The target was a nuclear transport factor 2 family protein.

Target sequence: MTATETLLELEDQLWRANREGDGSFYAHWLREDALAVSKYGIIDKAAAVPGIQANHSPYLRTPRTDEKVIIVDENTAVITYRVEVTVLLDGQEAQFPSYASTVWNNTSGDWRVVFHQQTAL

Starting nanobody (VHH), numbered sequentially along the chain: QVQLVESGGGLVQPGGSLRLSCAASGFPFSVFRMNWVRQPPGKGLEWVSGIGYNGSQKVYADSVEGRFTIIRDNDKKMVYLQMTSLKTEDTAVYYCAKDDSNFLSALFLIFSHEGQGTQVTVSS

Backbone model:
Amino acid sequence: MTATETLLELEDQLWRANREGDGSFYAHWLREDALAVSKYGIIDKAAAVPGIQANHSPYLRTPRTDEKVIIVDENTAVITYRVEVTVLLDGQEAQFPSYASTVWNNTSGDWRVVFHQQTAL
Amino acid sequence: QVQLVESGGGLVQPGGSLRLSCAASGFPFSVFRMNWVRQPPGKGLEWVSGIGYNGSQKVYADSVEGRFTIIRDNDKKMVYLQMTSLKTEDTAVYYCAKDDSNFLSALFLIFSHEGQGTQVTVSS
């Protein structure tokens, strides 16, 4: 399996872990210094693992399109895509499209997430 | 089960100040971002302010920046909103909210608000 194929599968599992509240996936596959950045602040691994386990408003659906994998070098890759997240707000489904970027790095031996950021559409 | 209890609202004149409090229980408070949201009369919820789990990364809606300050105390499981220079358009029911955002959703806010809120009325 190519690095590109492996990374796309891992990105899919990252979003599955989000939808299912799978903190064990985050605990293994986020690097210890991983950050997610937004206009609302920064989330690090120490918050992300217990946060997803305790989350009572998970994403209902997270389809991704226009996926690209940029191999930066043998240790670092960037995945970009469009994602449309469906959530419940006040009992109604709401959809939020964005472009997303995830940085993966394997210097620890396994690919792990280092960084994630989305730009709302 | 998540419980959020807001207090500290009241009637004030324009230019006045209030400090809202929110007592939280039923979840691992110190690992969630917390927010204040408000519901003006006849309108939907609007986001006011948010604060990171360690008390840093404070963010504000443009309409309140410079006038409101968000504070948290993880030992007491409390969130506060210090409001100054209040305007009539700040009239609303204010709720504190657990931020259900996670590592992959930091670009938009998902709110869990479980309390009755606290009424703030700014009028002459």

All structures and binding changes described here came from a prediction model, and none was measured.

## Candidate 1: F108S

Binder F108 rested against target Y59 and F96. With F108S introduced, predicted affinity held steady, and the starting design remained the reference. The serine touched target Y40 instead, while binder I110 shifted from target Y59 to L89. The aromatic contacts at position 108 appeared dispensable.

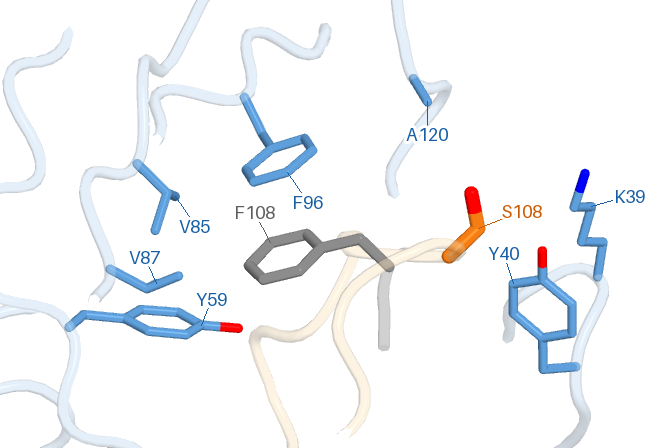
F108S near target Y40, Y59 and F96, with the old side chain in gray, the new one in orange and target residues in blue. Throughout, dashed lines are the polar contacts of just the one model drawn; some don't hold up in repeat predictions, and the text doesn't count them.

## Candidate 2: L104H

Binder L104 sat against target L14, W15, N18 and H116, with its backbone hydrogen-bonded to Q118. The L104H form was predicted to bind worse than the reference. It could not be placed reliably, so its contacts were unknown. A polar imidazole probably suited this largely hydrophobic patch less well than leucine.

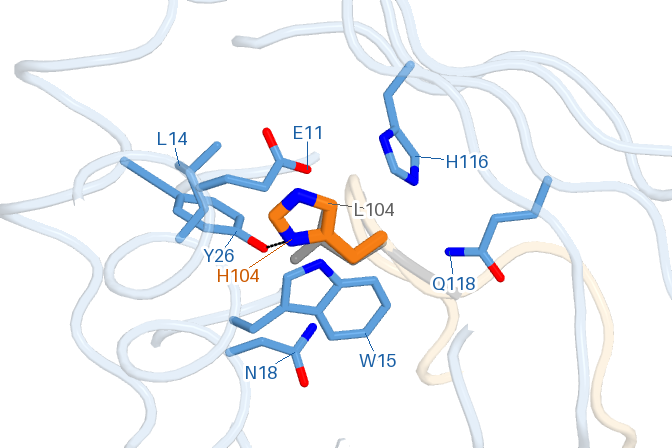
L104H among target L14, W15, N18 and H116.

## Candidate 3: R33Y

Binder R33 made a hydrogen bond to the backbone of target Y40. When R33Y was tried, modelled binding dropped. No dependable structure emerged, but a rigid tyrosine may have been unable to reproduce the reach and hydrogen bonding of arginine.

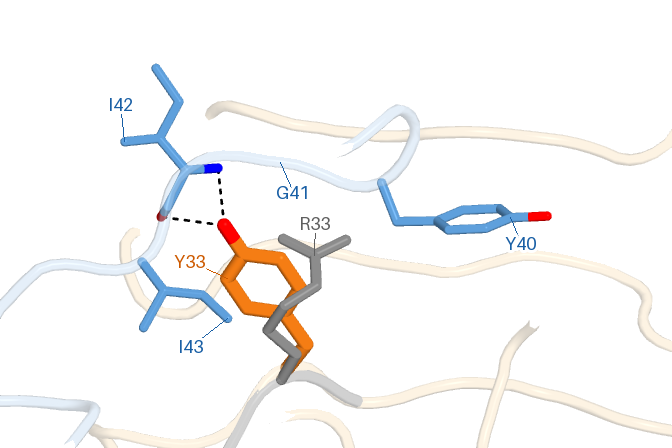
R33Y beside target Y40, G41, I42 and I43.

## Candidate 4: F108E

This change put a carboxylate in place of the binder ring that contacted target Y59 and F96. With F108E in place, computed affinity stayed about the same. The glutamate only grazed target Y40, and binder I110 moved from target Y59 to F96, perhaps covering for the missing ring.

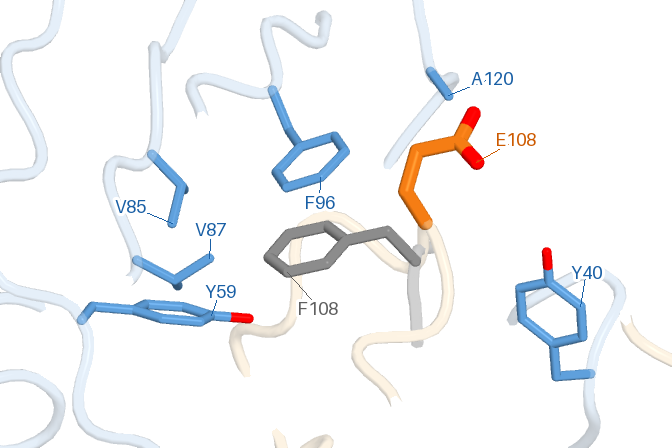
F108E near target Y40, Y59 and F96.

## Candidate 5: S112A

Binder S112 made only glancing contact with target S57. Against the target, the S112A form performed on a par with the reference in the prediction. Alanine had no persistent partner, which suggested that the hydroxyl at this edge had contributed little.

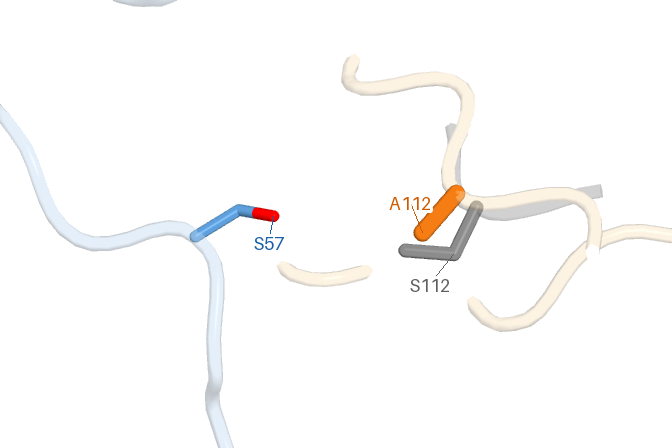
S112A beside target S57.

## Candidate 6: F108W

Here a larger aromatic replaced the binder phenylalanine lying on target Y59 and F96. Modelled binding held steady with F108W. Tryptophan contacted target V85 and F96, binder N102 gained packing and a hydrogen bond with target Y59, and binder F32 lost target A54. With small, acidic and bulky replacements all tolerated, position 108 looked permissive.

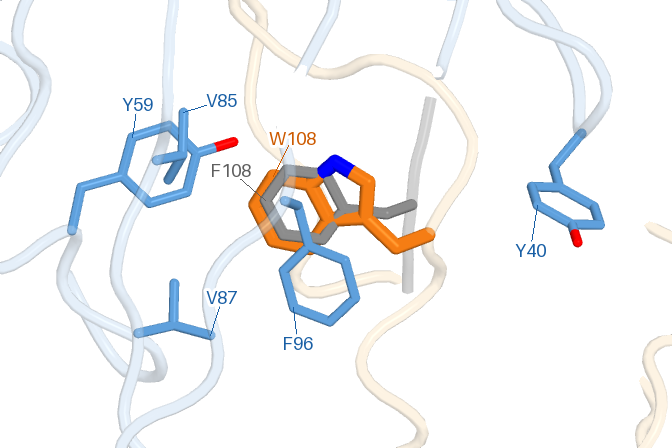
F108W near target Y59, V85 and F96.

## Candidate 7: D100T

Binder D100 brushed the target loop at N55, H56 and S57. With D100T introduced, predicted affinity was essentially unchanged. Threonine kept only a light touch on target N55. The backbone of binder A106 gained a hydrogen bond to target Q118, while binder N102 lost target I52. The charge at position 100 seemed unnecessary in this background.

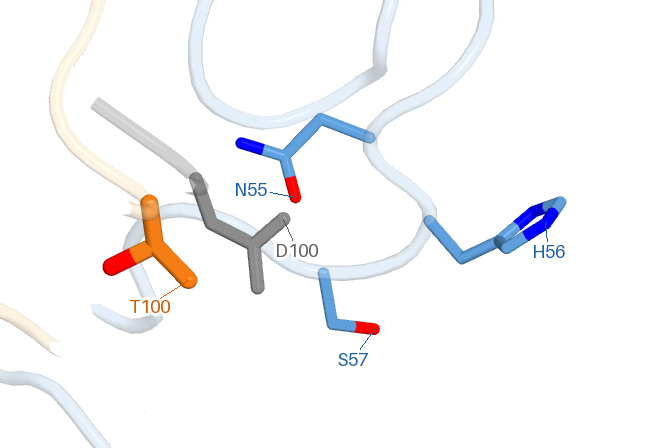
D100T alongside target N55, H56 and S57.

## Candidate 8: F103L

Binder F103 filled a pocket lined by target Y26, L30, A34, L35, A36, A48, V113 and H116. The F103L form fell below the reference in predicted binding, and its position on the target was uncertain. Since leucine is also hydrophobic, the pocket probably needed the size and flat shape of the ring.

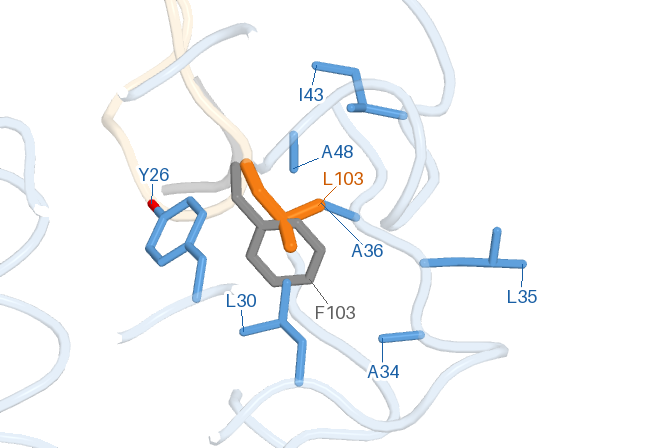
F103L among target Y26, L30, A34, L35, A36 and A48.

## Candidate 9: F32M

Binder F32 lay on a target helix at G51 and A54. F32M was tried, and binding stayed level in the model. Methionine found no lasting contact, and binder I110 lost target Y59. However, binder K98 hydrogen-bonded to target H56, and binder D100 and N102 met target H56 and Y59, respectively. Those gains may have offset the losses.

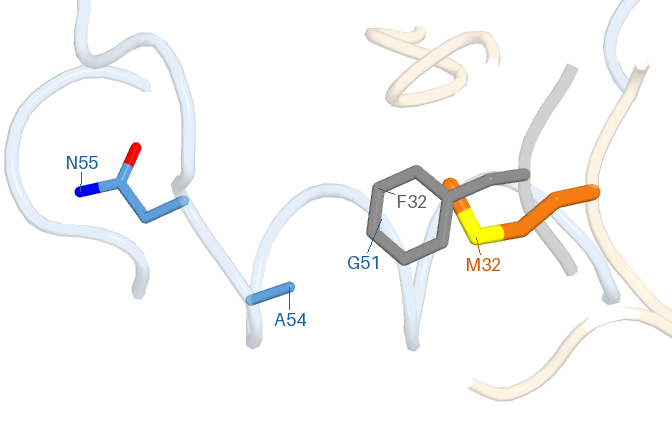
F32M near target G51, A54 and N55.

## Candidate 10: Y53K + S112G

Binder Y53 hydrogen-bonded to target D44 and leaned on D44 and A47, while binder S112 skimmed target S57. With Y53K + S112G introduced, predicted affinity fell, and no trustworthy arrangement of the complex was available. Since S112A had been tolerated, loss of the tyrosine was the likelier cause, although added flexibility from glycine could not be excluded.

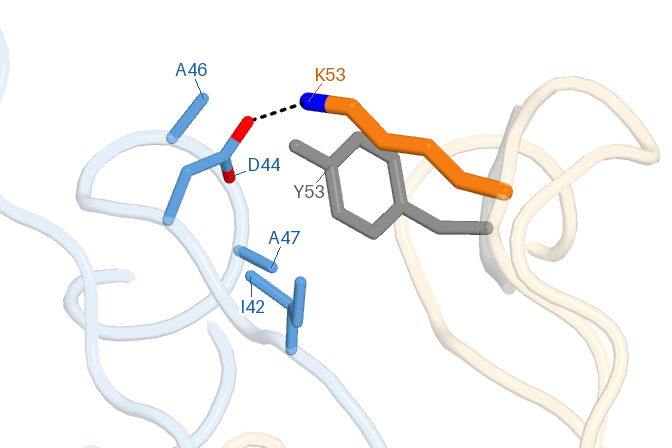
Y53K near target D44, A46 and A47.

## Candidate 11: P28M + L109S

Binder P28 lightly touched target A54, and binder L109 rested on target Y40. The P28M + L109S form was predicted to match the reference, which was still the starting design. Neither new residue held a steady contact. Elsewhere, binder S101, N102 and L104 picked up target A47, Y59 and Y26, respectively, while binder F32, N102 and I110 let go of target A54, I52 and Y59. The interface apparently absorbed the pair by resettling.

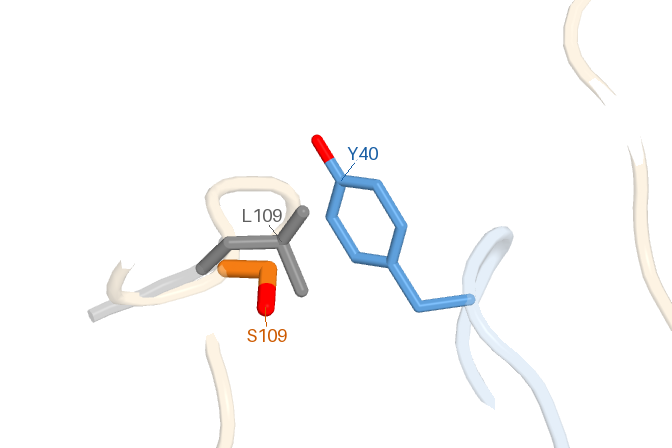
L109S beside target Y40.

## Candidate 12: G52S + L107E

Binder G52 had no regular partner on the target, and binder L107 contacted target Q118. When G52S + L107E was tried, modelled binding rose sharply, and this candidate became the reference.

The new serine also made no steady contact, but binder E107 lay against target S38, Q118 and A120. Binder R33 gained target I43, binder F108 gained target S98, and binder N102 hydrogen-bonded to target Y59, although binder F32 lost target G51. Glutamate plausibly suited the polar surroundings, including nearby target K39, better than leucine. Serine could also have helped by shaping its own loop, and neither change was tested alone.

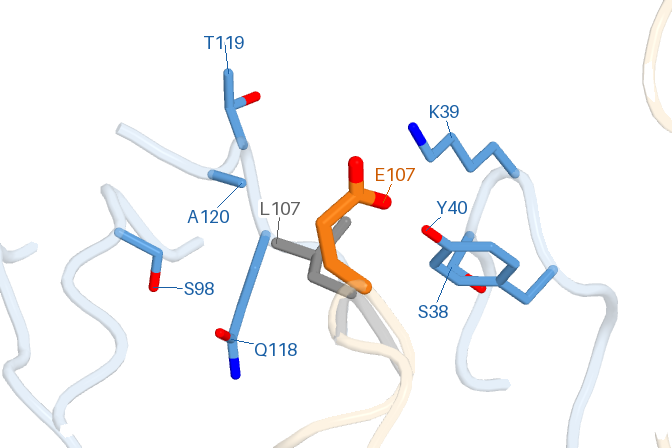
L107E among target S38, K39, Q118 and A120.

## Candidate 13: N102Y

In the new reference, binder N102 hydrogen-bonded to target N18 and Y59 and nestled against I52 and Y59. With N102Y introduced, computed affinity fell.

Tyrosine contacted target G51, I52, S57 and Y59, with hydrogen bonds to N55 and the backbone of H56 and S57. Its bonds to target N18 and Y59 were gone, however. A compact polar group in the original spot was apparently worth more than broader contact along the loop.

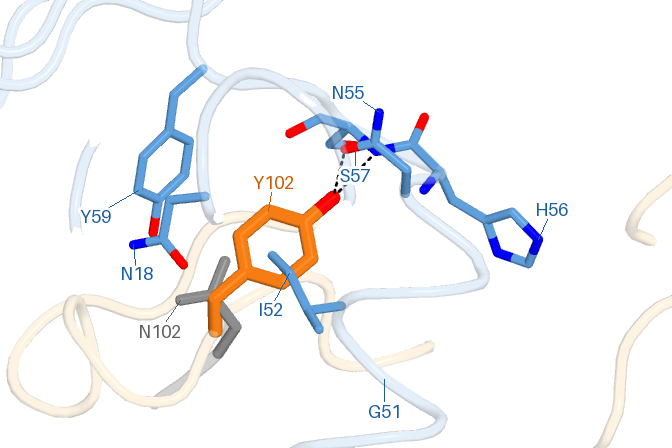
N102Y near target N18, I52, N55, H56, S57 and Y59.

## Candidate 14: Q57W

Binder Q57 lay against target I42 and hydrogen-bonded to its backbone. The Q57W form performed much like the reference in the prediction and was not kept. Tryptophan still touched target I42 but lacked the hydrogen bond. Binder R33 also lost target I43, and binder N102 lost its bond to target Y59. The glutamine's hydrogen bond seemed to offer little net benefit.

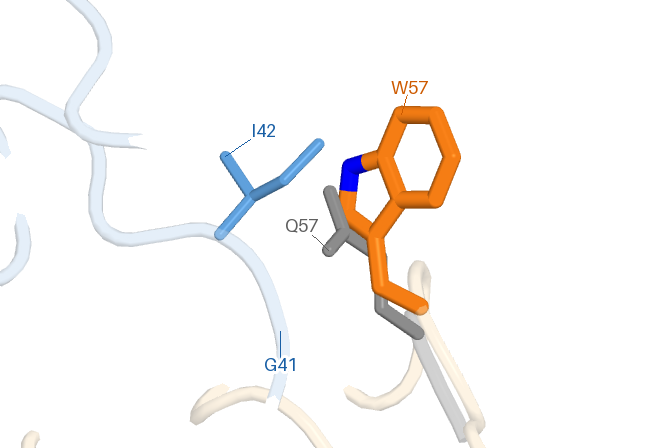
Q57W beside target G41 and I42.

## Candidate 15: N102D

This change kept the shape of binder N102, which linked target N18 and Y59 and touched I52, but made it acidic. With N102D, binding rose in the model, and the change was carried into the reference.

Aspartate hydrogen-bonded to target N18 and Y26, reached Y59 through its own backbone, and packed against Y26, I52 and Y59. Binder A106 took over contact with target I43 from binder R33, and binder F103 lost target Y26. A carboxylate accepts hydrogen bonds at both oxygens, which likely suited the donor groups of target N18 and Y26.

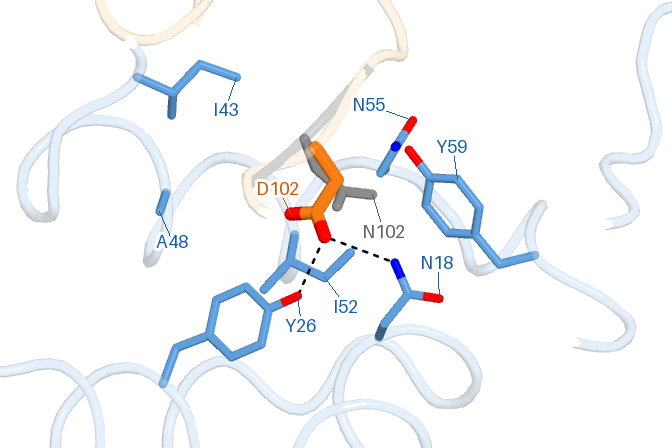
N102D among target N18, Y26, I52 and Y59.

## Candidate 16: D102L

A similarly branched hydrocarbon replaced binder D102, the hydrogen-bond partner of target N18 and Y26. With D102L introduced, predicted affinity fell steeply. Leucine touched target I52, N55 and Y59 but made no hydrogen bonds, and the backbone of binder D100 lost its bond to target Y59. Like tyrosine, leucine gave up target N18, supporting the inference that this site needed a short hydrogen-bond acceptor.

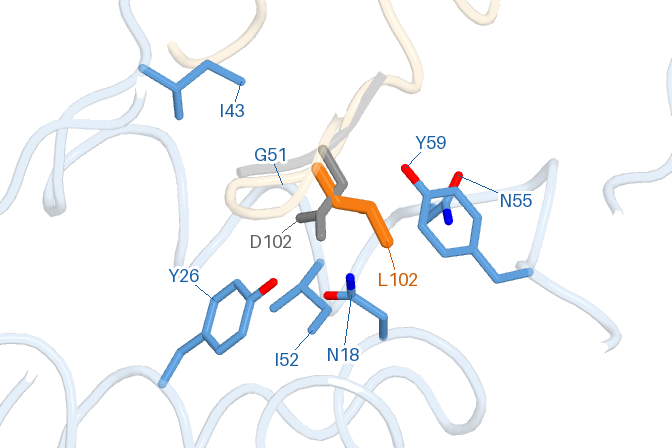
D102L near target N18, Y26, I52, N55 and Y59.

## Candidate 17: Q57A

Binder Q57 now contacted target G41 and I42 and still bonded to the I42 backbone. Q57A was tried, and modelled binding rose, making this candidate the reference.

Alanine only brushed target Y40 and G41. Elsewhere, binder V31, D100 and E107 gained target A47, N55 and K39, respectively, while binder R33 lost its hydrogen bond to target Y40 and binder D102 lost packing with target Y26. The local contacts did not explain the gain. Since bulky tryptophan had been neutral, a simple clash was unlikely, though a small residue may have let the binder settle differently.

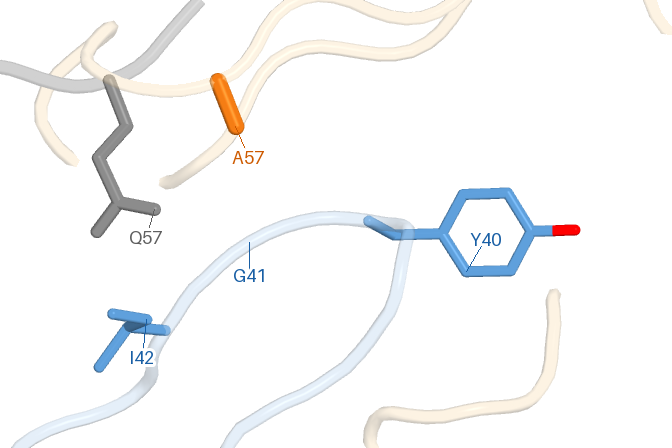
Q57A beside target Y40, G41 and I42.

## Candidate 18: I110Q

Binder I110 sat on a hydrophobic patch formed by target V87, L89 and F96. Against the target, the I110Q form was predicted to perform far worse than the reference. Glutamine left the patch and hydrogen-bonded to the backbone of target S57. Binder F108 picked up target V87, but binder V31 lost target A47 and binder D100 lost its hold on target N55. The polar bond probably could not repay the lost hydrophobic burial.

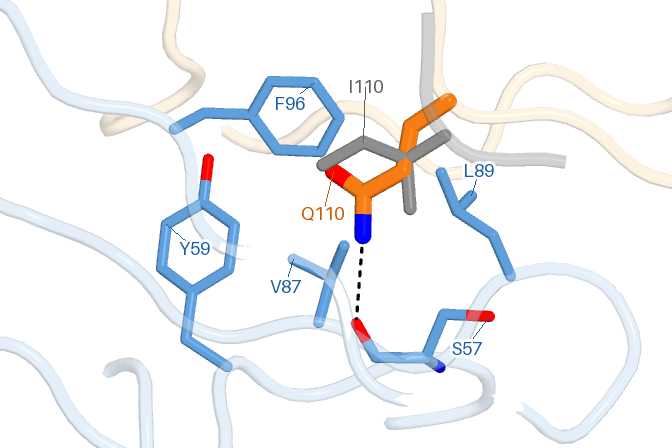
I110Q near target S57, V87, L89 and F96.

## The best design and what the target favored

The best design was candidate 17, carrying G52S + Q57A + N102D + L107E. Its predicted binding was far better than that of the starting nanobody, and its interface was modelled with confidence.

Final sequence: QVQLVESGGGLVQPGGSLRLSCAASGFPFSVFRMNWVRQPPGKGLEWVSGISYNGSAKVYADSVEGRFTIIRDNDKKMVYLQMTSLKTEDTAVYYCAKDDSDFLSAEFLIFSHEGQGTQVTVSS

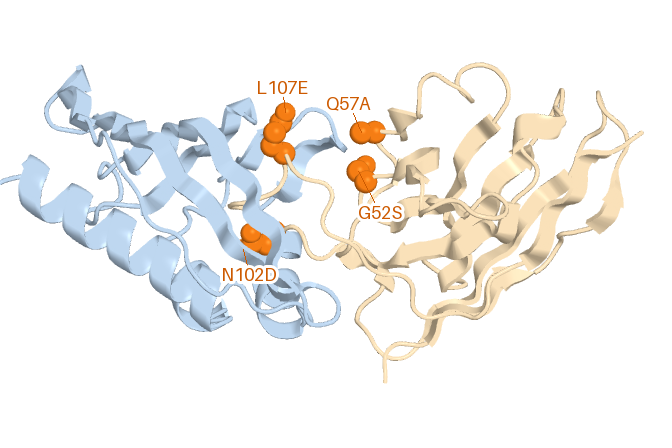
The whole final complex, with the target in pale blue, the binder in pale orange and the side chains that differ from the start as orange spheres.

The predictions favored an interface carried mainly by binder positions 102 to 110. At 102 they preferred a short acceptor, with aspartate the best tried, facing target N18 and Y26. They favored phenylalanine at 103 to fill the hydrophobic pocket, leucine at 104 against target L14 and W15, and a nonpolar residue such as isoleucine at 110 against target V87, L89 and F96. Glutamate at 107, beside target S38, K39 and Q118, was favored as a pair with serine at binder position 52. Outside that loop, they preferred alanine at 57, arginine over tyrosine at 33, and probably tyrosine at 53 opposite target D44.

Binder positions 28, 32, 100, 108 and 109 tolerated the changes tried in the starting background, and 112 tolerated alanine. The predictions argued against shrinking binder F103, putting polar side chains at 104 or 110, and replacing the short acceptor at 102 with a bulky or hydrophobic residue, even one that made new contacts.